# Reshaping an antibody Fv against a helix-turn-helix protein

The target is a helix-turn-helix protein from Sphingobacteriaceae.

Target sequence: MAKKEKKEPIYRIGAILAEQGVKKEVFAGLVGVNSGTVSEWINHKGYPEASRLPKIAEVLNVNRQLLLIETKPKEGKSPAQIKTEEKETR

Starting binder, an antibody Fv with VH and VL chains: VH: QVQLVQSGSELKKPGASVRISCKASGYTFTRLPTNWVRQAPGQGLEWMGWIAAFISETTYAQAFTGRFVFSLDTSVNTAYLQINSLEAGDTAVYYCARDPKFGTTYFAYWGQGTLVTVSS VL: QSALTQPPSASGSPGQSVTISCTGTSSNIGGYDYVSWYQQHPGSAPKLIIYEVSKRASGVPDRFSGSKSGNTASLTVSGLQAEDEADYYCSSFTEGAGYVFGGGTKLTVL

Predicted starting complex, target first:
Amino acid sequence: MAKKEKKEPIYRIGAILAEQGVKKEVFAGLVGVNSGTVSEWINHKGYPEASRLPKIAEVLNVNRQLLLIETKPKEGKSPAQIKTEEKETR
Amino acid sequence: QVQLVQSGSELKKPGASVRISCKASGYTFTRLPTNWVRQAPGQGLEWMGWIAAFISETTYAQAFTGRFVFSLDTSVNTAYLQINSLEAGDTAVYYCARDPKFGTTYFAYWGQGTLVTVSS
Amino acid sequence: QSALTQPPSASGSPGQSVTISCTGTSSNIGGYDYVSWYQQHPGSAPKLIIYEVSKRASGVPDRFSGSKSGNTASLTVSGLQAEDEADYYCSSFTEGAGYVFGGGTKLTVL
Repeated sequence: MAKKEKKEPIYRIGAILAEQGVKKEVFAGLVGVNSGTVSEWINHKGYPEASRLPKIAEVLNVNRQLLLIETKPKEGKSPAQIKTEEKETR
Repeated sequence: QVQLVQSGSELKKPGASVRISCKASGYTFTRLPTNWVRQAPGQGLEWMGWIAAFISETTYAQAFTGRFVFSLDTSVNTAYLQINSLEAGDTAVYYCARDPKFGTTYFAYWGQGTLVTVSS
Repeated sequence: QSALTQPPSASGSPGQSVTISCTGTSSNIGGYDYVSWYQQHPGSAPKLIIYEVSKRASGVPDRFSGSKSGNTASLTVSGLQAEDEADYYCSSFTEGAGYVFGGGTKLTVL
């Protein structure tokens, strides 16, 4: 049998549902998808379409940026940040 | 202390329309869906659907996708059920009901019910 | 025709226990823990007694208990009192179908 491949975690929808105590099936109905689709989002086996993110944020009553897992840049700072730091270290 | 207070009973003729109100107090109206439940005389409870103001969503149960219209007036914390082209079979008590908090699956708060009688 | 099947009546004597069943399918009761029970006295609105299978609503005495096994949920009322005489409805929230109610059970205290 084929296994559903796990994807890179990008969205923290599952964490928000747990934090707010929102039942998966209630959330699914409000967004207009089935709960299996929400399970894939929670388990990082699928992503919501970007066009759904405004609705998802509205349903969860969070800023859209809170839907994303926070990360840090791998290569450090942007050119602007590097210029700012060079001024601060003089 | 959440309260749901419904409008009074109605006596209507077939073909008329009726609008039932459900005024909420004791909480922020915009987050909680308002559900409508029908109970025909001597019969059980039947979920009709719900309306959620904050996401502009309305869902009707399959049997109620025609003559039944849910609406809200958030300025007065009031939900409405309108029934158009009334039939004798619409005689029932109509309840509004709500979850205790967003995202749950049970009705902790109920209006007192509004009897609609459709008689020629 | 309700999606959830309850016996139309049940009875017991004061001080005894009665269990009311609510049978659905794997698509509702069997697949989810979103079972609720409502009590309704004549002329009154329904009142929440049990939610999420076995949790009692605020102010509900502990002689009311809920459970489920497979596709059947149960409400048990122990230590029956005259005020327990009422209609009892189970319900389930289901994906896609929303809320469904059982047909109701008239509980008589003898």

Structures and outcomes alike are computed, not measured: each effect was judged by comparing how a structure prediction model rated the interfaces.

## The tip of CDR-L3

Given the mutation G98M in VL, the binder was predicted to bind the target better, and this mutant became the running best. Neither Gly98 nor Met98, in CDR-L3, held a steady contact with the target. Nearby, VL Ala97 came to rest against target Gly29, while VH Thr105 lost its packing against target Lys23. These small shifts do not clearly explain the gain.

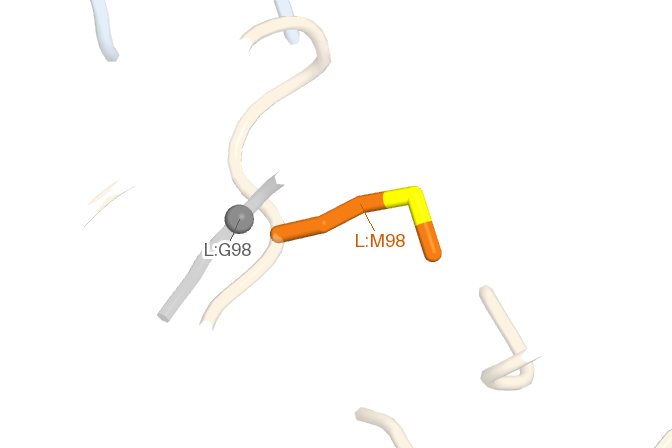
VL G98M, with the old side chain in gray and the new one in orange; no target residue, which would be blue, is close enough to be drawn. Dashes in these pictures mark polar contacts in a single prediction; some don't hold up in repeat predictions, and the text doesn't count them.

## CDR-H3 and VL Tyr34

VH G103A with VL Y34L: a far worse binder, by prediction, so the running best stood. In CDR-H3, Gly103 had paired backbone to backbone with target Lys23. In CDR-L1, Tyr34 had packed against target Lys23 and Glu25 and hydrogen-bonded to Glu25. The model could not place the mutant reliably, so its new contacts are unknown. Leucine cannot make tyrosine's side-chain hydrogen bond, which may be part of the loss, but the two mutations cannot be separated here.

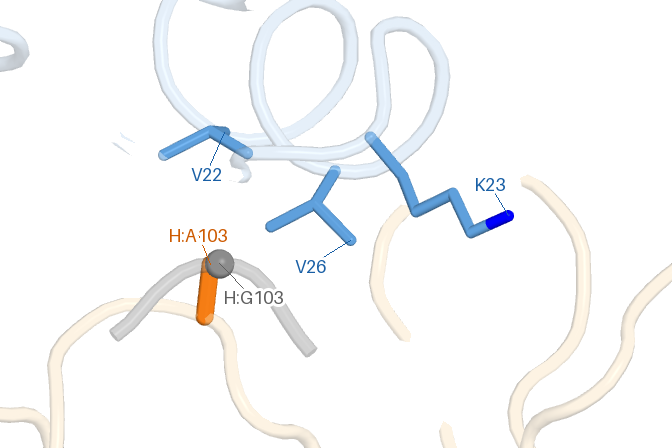
VH G103A, with target residues Val22, Lys23 and Val26.

All told, the mutant carrying VH K101T and VL Y34E was predicted to bind the target far more weakly, and it was set aside. Lys101, in CDR-H3, had only grazed target Gln20 and Gly21, whereas VL Tyr34 held its contacts with Lys23 and Glu25. Again no trustworthy pose emerged. A likely problem is that Y34E set a negative charge near the target's own Glu25, though K101T may have contributed.

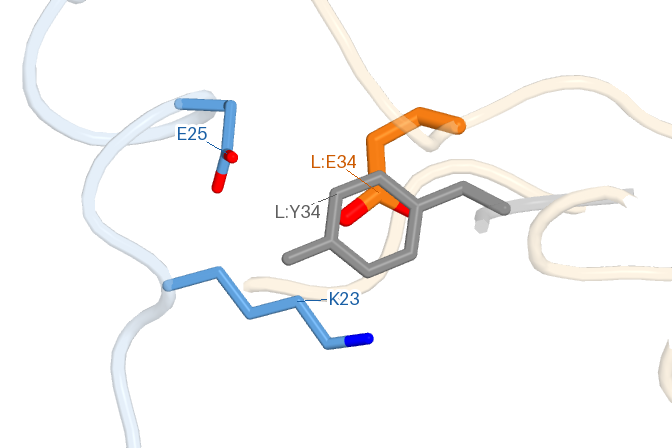
VL Y34E, with target residues Lys23 and Glu25.

## VH Arg31 and the CDR-H3 loop

Per the model, VH R31G together with VH T104G probably lowered affinity for the target by a wide margin; the running best did not change. Arg31, in CDR-H1, had hydrogen-bonded to target Gln20 and to the backbone of Val59 and Leu60. Thr104, in CDR-H3, had made only slight contact with Val26. The mutant's pose was too uncertain to read, but glycine has no side chain with which to replace arginine's hydrogen bonds, a plausible source of much of the loss.

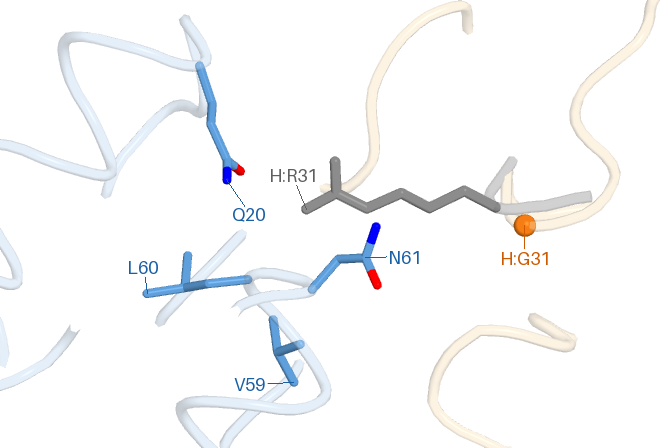
VH R31G, laid onto the earlier design's pose, with target residues Gln20, Val59, Leu60 and Asn61.

Two changes were then made to CDR-H3 of VH, G103Y and T105K, and the predicted outcome for binding was a steep decline. The running best was kept. Gly103 had supplied the backbone pairing with target Lys23, and Thr105 had lightly touched Lys23 and Val26. The mutant could not be positioned with confidence. Lysine at 105 probably brought a positive charge close to the target's Lys23, an unfavorable pairing, but the bulk of Tyr103 could matter as well.

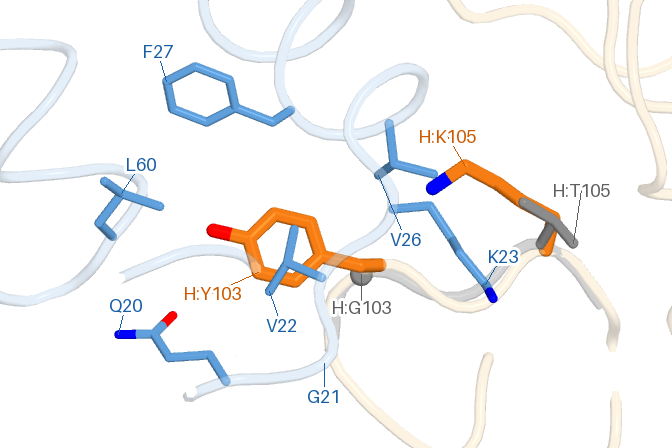
VH G103Y and T105K, laid onto the earlier design's pose, with target residues Gln20, Gly21, Val22, Lys23, Val26, Phe27 and Leu60.

Given VH T105S alone, the binder was predicted to bind the target worse, and the mutation was not carried forward. Thr105 had touched target Lys23 and Val26 lightly; Ser105 kept only the faint contact with Val26. Serine is threonine without its methyl group, so the loss of a little surface near Lys23 may be responsible.

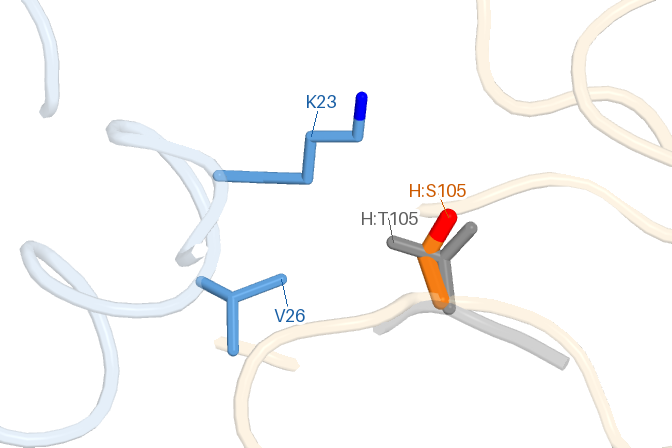
VH T105S, with target residues Lys23 and Val26.

VH K101R with VL T94V: a better binder, by prediction, and the new running best. Lys101 had brushed target Gln20 and Gly21, while Arg101 showed no steady contact at this stage. In CDR-L3, position 94 stayed clear of the target before and after. The mutation at 101 kept the positive charge, but the contacts do not account for the gain, nor do they show which mutation produced it.

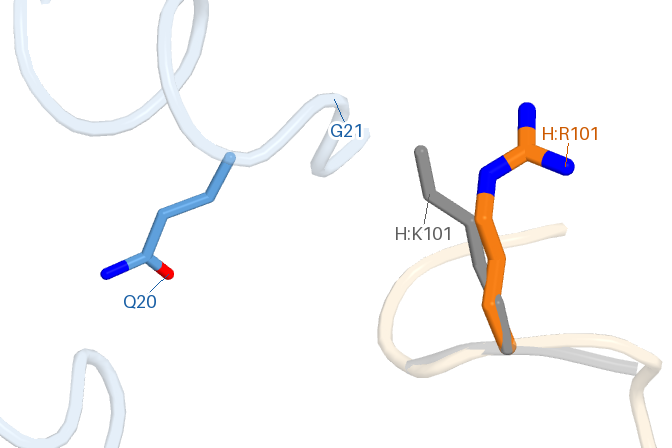
VH K101R, with target residues Gln20 and Gly21.

## The VL face: CDR-L3 and CDR-L1

All told, the mutant with VL E95T and VL A97Q was predicted to bind the target far more weakly, leaving the running best in place. Glu95 had packed against target Asn34 and Ser35 and hydrogen-bonded to Ser35, both to its backbone and to its side chain. Thr95 made no steady contact. Gln97 kept the packing on Gly29 and added Val26, which evidently did not compensate. Threonine is shorter and uncharged, so it probably could not stand in for glutamate.

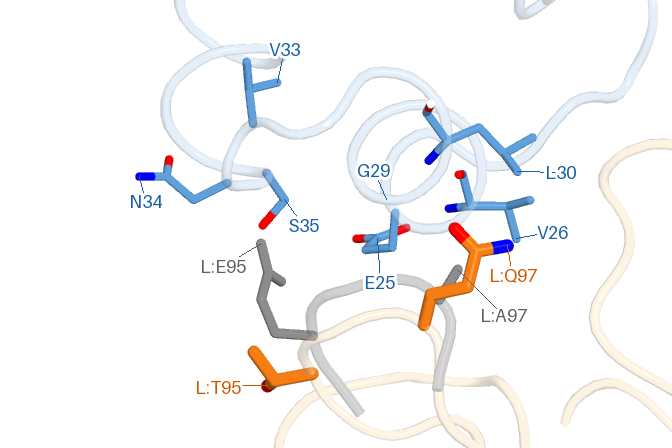
VL E95T and A97Q, with target residues Glu25, Val26, Gly29, Leu30, Val33, Asn34 and Ser35.

Per the model, VL Y34L on its own probably lowered affinity for the target, and the running best remained. Leu34 still packed against target Lys23 and Glu25, but the hydrogen bond to Glu25 was gone. With the packing partners unchanged, the missing polar contact is the likeliest reason for the loss.

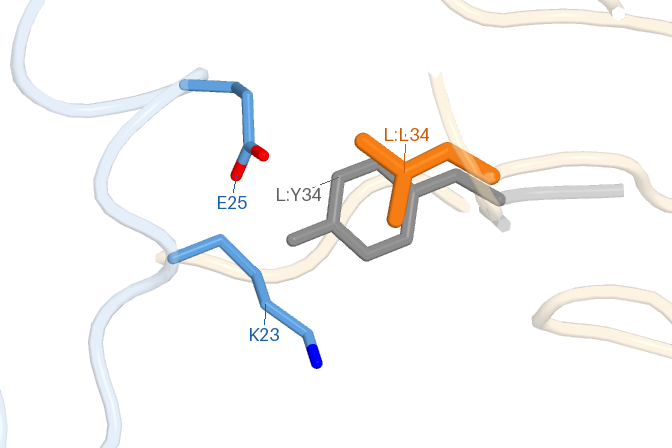
VL Y34L, with target residues Lys23 and Glu25.

A single change was made in CDR-L3, VL F93Y, and the predicted outcome for binding was a severe decline. It was rejected. Phe93 had packed against target Glu25 and Val26. Tyr93 stayed against Glu25 and gained a hydrogen bond to that residue's backbone, but lost Val26. The added hydroxyl probably suited this partly greasy spot poorly, and the new hydrogen bond did not make up for it.

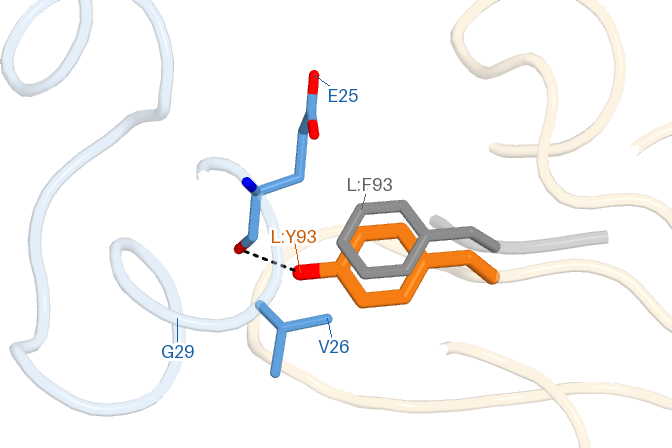
VL F93Y, with target residues Glu25, Val26 and Gly29.

## CDR-H1, CDR-H3 and their VL neighbors

Given VH R31N and VL G96P, the binder was predicted to bind the target far worse, so neither mutation was kept. Arg31 had hydrogen-bonded to the backbone of target Val59; Asn31 merely skimmed Asn61. In CDR-L3, residue 96 touched Gly29 slightly both before and after, while neighboring VL Glu95 lost its packing against Ser35. Asparagine is shorter than arginine and carries no charge, which may explain the lost hydrogen bond, though G96P could also have done harm.

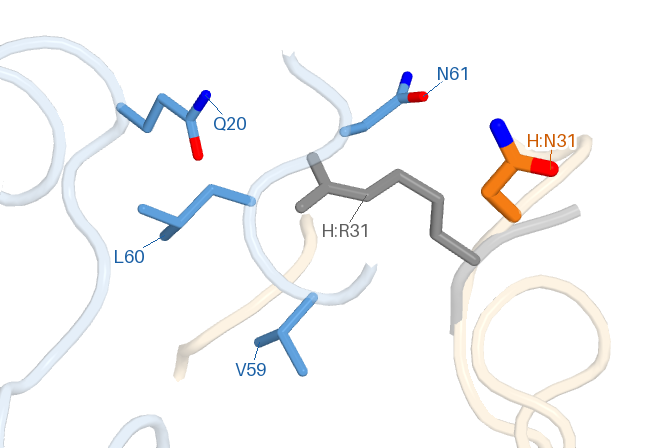
VH R31N, with target residues Gln20, Val59, Leu60 and Asn61.

VH F102L with VL Y32P: a worse binder, by prediction, and the running best held. In CDR-H3, Phe102 had packed against target Val22, Leu30 and Val59; Leu102 kept only Leu30. In CDR-L1, Tyr32 had lain against Glu25, and Pro32 reached nothing steadily. VH Arg31 gained a hydrogen bond to the backbone of Glu58, but VL Glu95 lost its packing on Ser35. Both mutations removed an aromatic ring, so less contact surface is a reasonable explanation, without saying which mattered more.

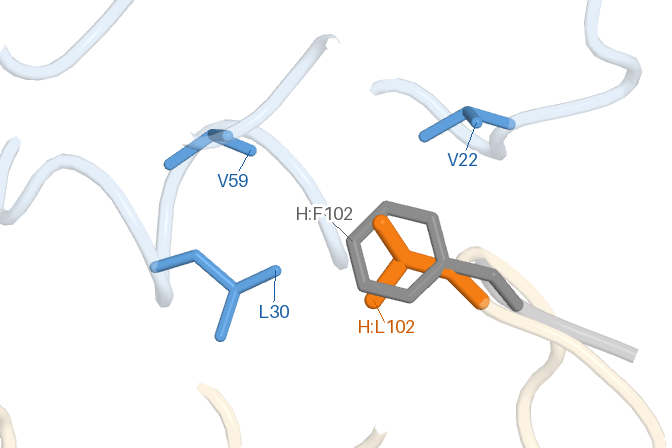
VH F102L, with target residues Val22, Leu30 and Val59.

All told, the mutant with VL E95L and VL A97T was predicted to bind the target more weakly, and it went no further. Leu95 lost all of Glu95's contacts with target Asn34 and Ser35. Thr97 held on to Gly29 and added Leu30, while VH Ile55 lost its packing on Val59. A hydrophobic leucine cannot replace glutamate's hydrogen bonds to Ser35, the probable weak point of this pair.

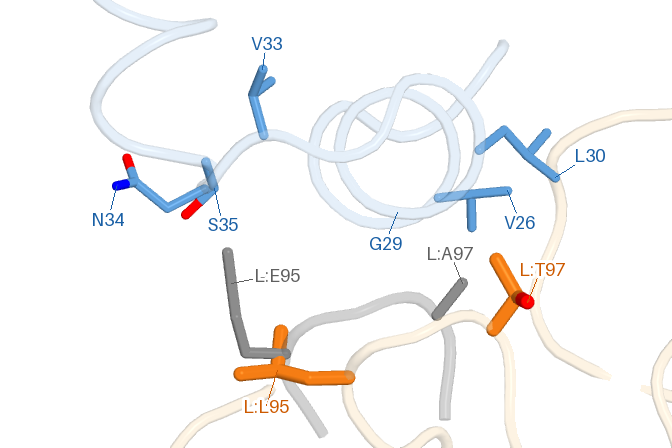
VL E95L and A97T, with target residues Val26, Gly29, Leu30, Val33, Asn34 and Ser35.

## CDR-H2 and its surroundings

Per the model, VH F54Y together with VL F93S probably lowered affinity for the target greatly; the running best was retained. Phe54, in CDR-H2, had packed against target Glu58 and Asn61, and VL Phe93 against Glu25 and Val26. The mutant had no dependable pose. Serine is small and polar, so it probably left Val26 poorly covered, but the share owed to F54Y is unknown.

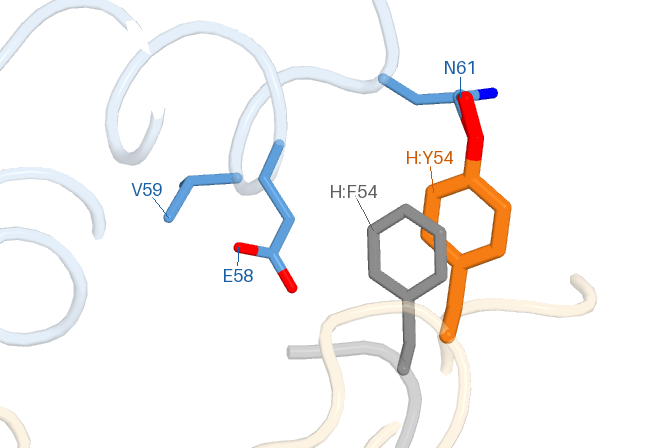
VH F54Y, with target residues Glu58, Val59 and Asn61.

Two changes were made to VH, P33I in CDR-H1 and E57G in CDR-H2, and the predicted outcome for binding was an improvement. This mutant became the running best. Pro33 had made no steady contact, whereas Ile33 packed against target Leu30. Glu57 had packed against Lys55 and formed a salt bridge with it, and Gly57 gave up both. VH Arg31 also gained a hydrogen bond to the backbone of Leu60. The new hydrophobic contact with Leu30 may have outweighed the lost salt bridge, but the two mutations were not tested apart.

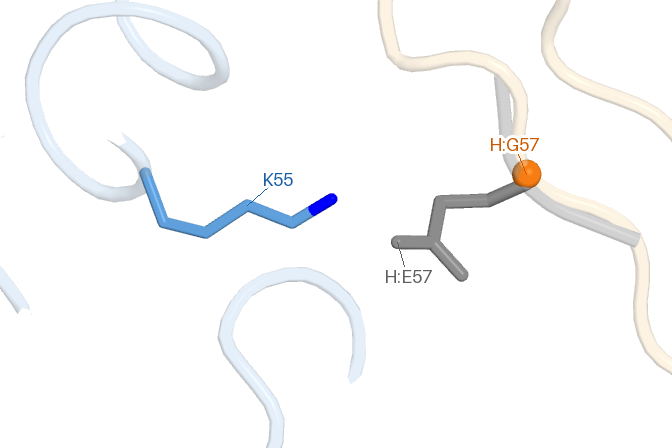
VH E57G, with target residue Lys55.

## CDR-H3 with CDR-L3 and CDR-H1

Given VH F102L and VL E95I, the binder was predicted to bind the target far worse, and the running best stood. Leu102 only skimmed target Gly21, Val22, Leu30 and Val59, where Phe102 had packed firmly against the last three. Ile95 lost every contact Glu95 had made with Asn34 and Ser35. VH Arg31 exchanged its hydrogen bonds to Gln20 and the Leu60 backbone for one to the Glu58 backbone. The smaller side chain at 102 and the loss of polarity at 95 probably both hurt.

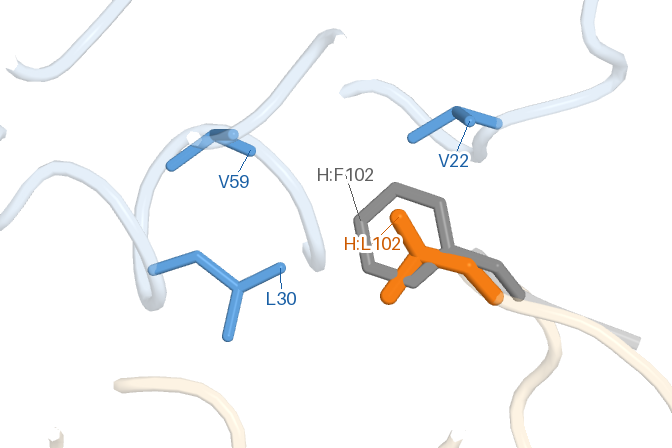
VH F102L, with target residues Val22, Leu30 and Val59.

VH R31I with VH R101Q: a far worse binder, by prediction, and neither mutation was adopted. Arg31 had hydrogen-bonded to target Gln20 and the backbone of Leu60 and packed against Asn61; Ile31 found no steady contact. Arg101 had packed against Gly21 and hydrogen-bonded to its backbone, while Gln101 hydrogen-bonded to the backbone of Gln20 instead. Isoleucine cannot form arginine's side-chain hydrogen bonds, a likely cause of at least part of the loss.

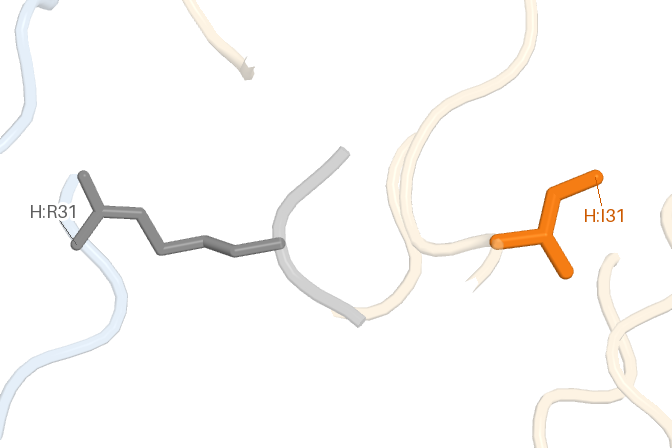
VH R31I, with the old binder laid onto the new pose; no target residue is close enough to be drawn.

The overall best design therefore carried VH P33I, E57G and K101R with VL T94V and G98M, and was predicted to bind far better than the starting Fv.

Final binder: VH: QVQLVQSGSELKKPGASVRISCKASGYTFTRLITNWVRQAPGQGLEWMGWIAAFISGTTYAQAFTGRFVFSLDTSVNTAYLQINSLEAGDTAVYYCARDPRFGTTYFAYWGQGTLVTVSS VL: QSALTQPPSASGSPGQSVTISCTGTSSNIGGYDYVSWYQQHPGSAPKLIIYEVSKRASGVPDRFSGSKSGNTASLTVSGLQAEDEADYYCSSFVEGAMYVFGGGTKLTVL

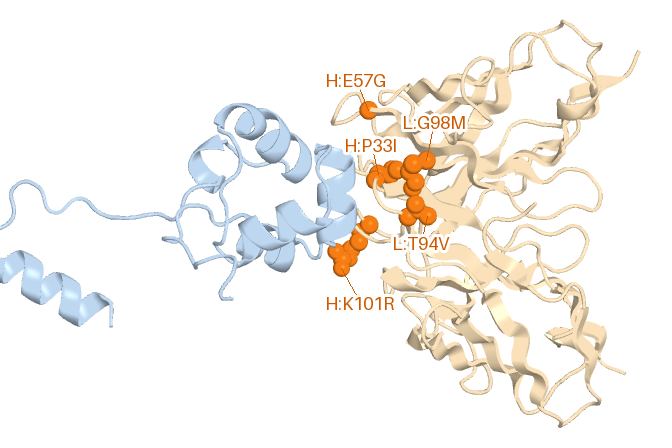
The whole final complex, with the target in pale blue, the binder in pale orange and the side chains that differ from the start as orange spheres.

## What this target wants from a binder

The predictions favor a hydrophobic VH center facing target Leu30 and Val59. Phe102 sits there with Trp50, Ile55 and Ile33. Leucine at 102 appeared only in losing pairs, so a large aromatic looks preferable, though not proven alone. Trp50 and Ile55 were never mutated.

Around that center, the predictions favor polar side chains that match their neighbors. VH Arg31 reaches Gln20 and the backbone near Leu60; glycine, asparagine and isoleucine there all accompanied large losses, always beside another mutation. VL Glu95 suits Ser35, and threonine, leucine and isoleucine each lost its contacts, again in pairs. VL Glu52 forms a salt bridge with Lys23 but was not tested.

On the VL side, the clearest evidence comes from single mutations: Tyr34 is favored for combining packing with a hydrogen bond to Glu25, and Phe93 for staying purely hydrophobic against Val26. In VH, Thr105 is favored over serine, and Gly103, which pairs with the Lys23 backbone, is best left alone until it is tested by itself.

What to avoid, on these predictions, is trimming the aromatics, replacing Arg31 or Glu95 with side chains that cannot keep their hydrogen bonds, and placing like charges beside Lys23 or Glu25. The salt bridge to Lys55 seems dispensable, at least when Ile33 is present.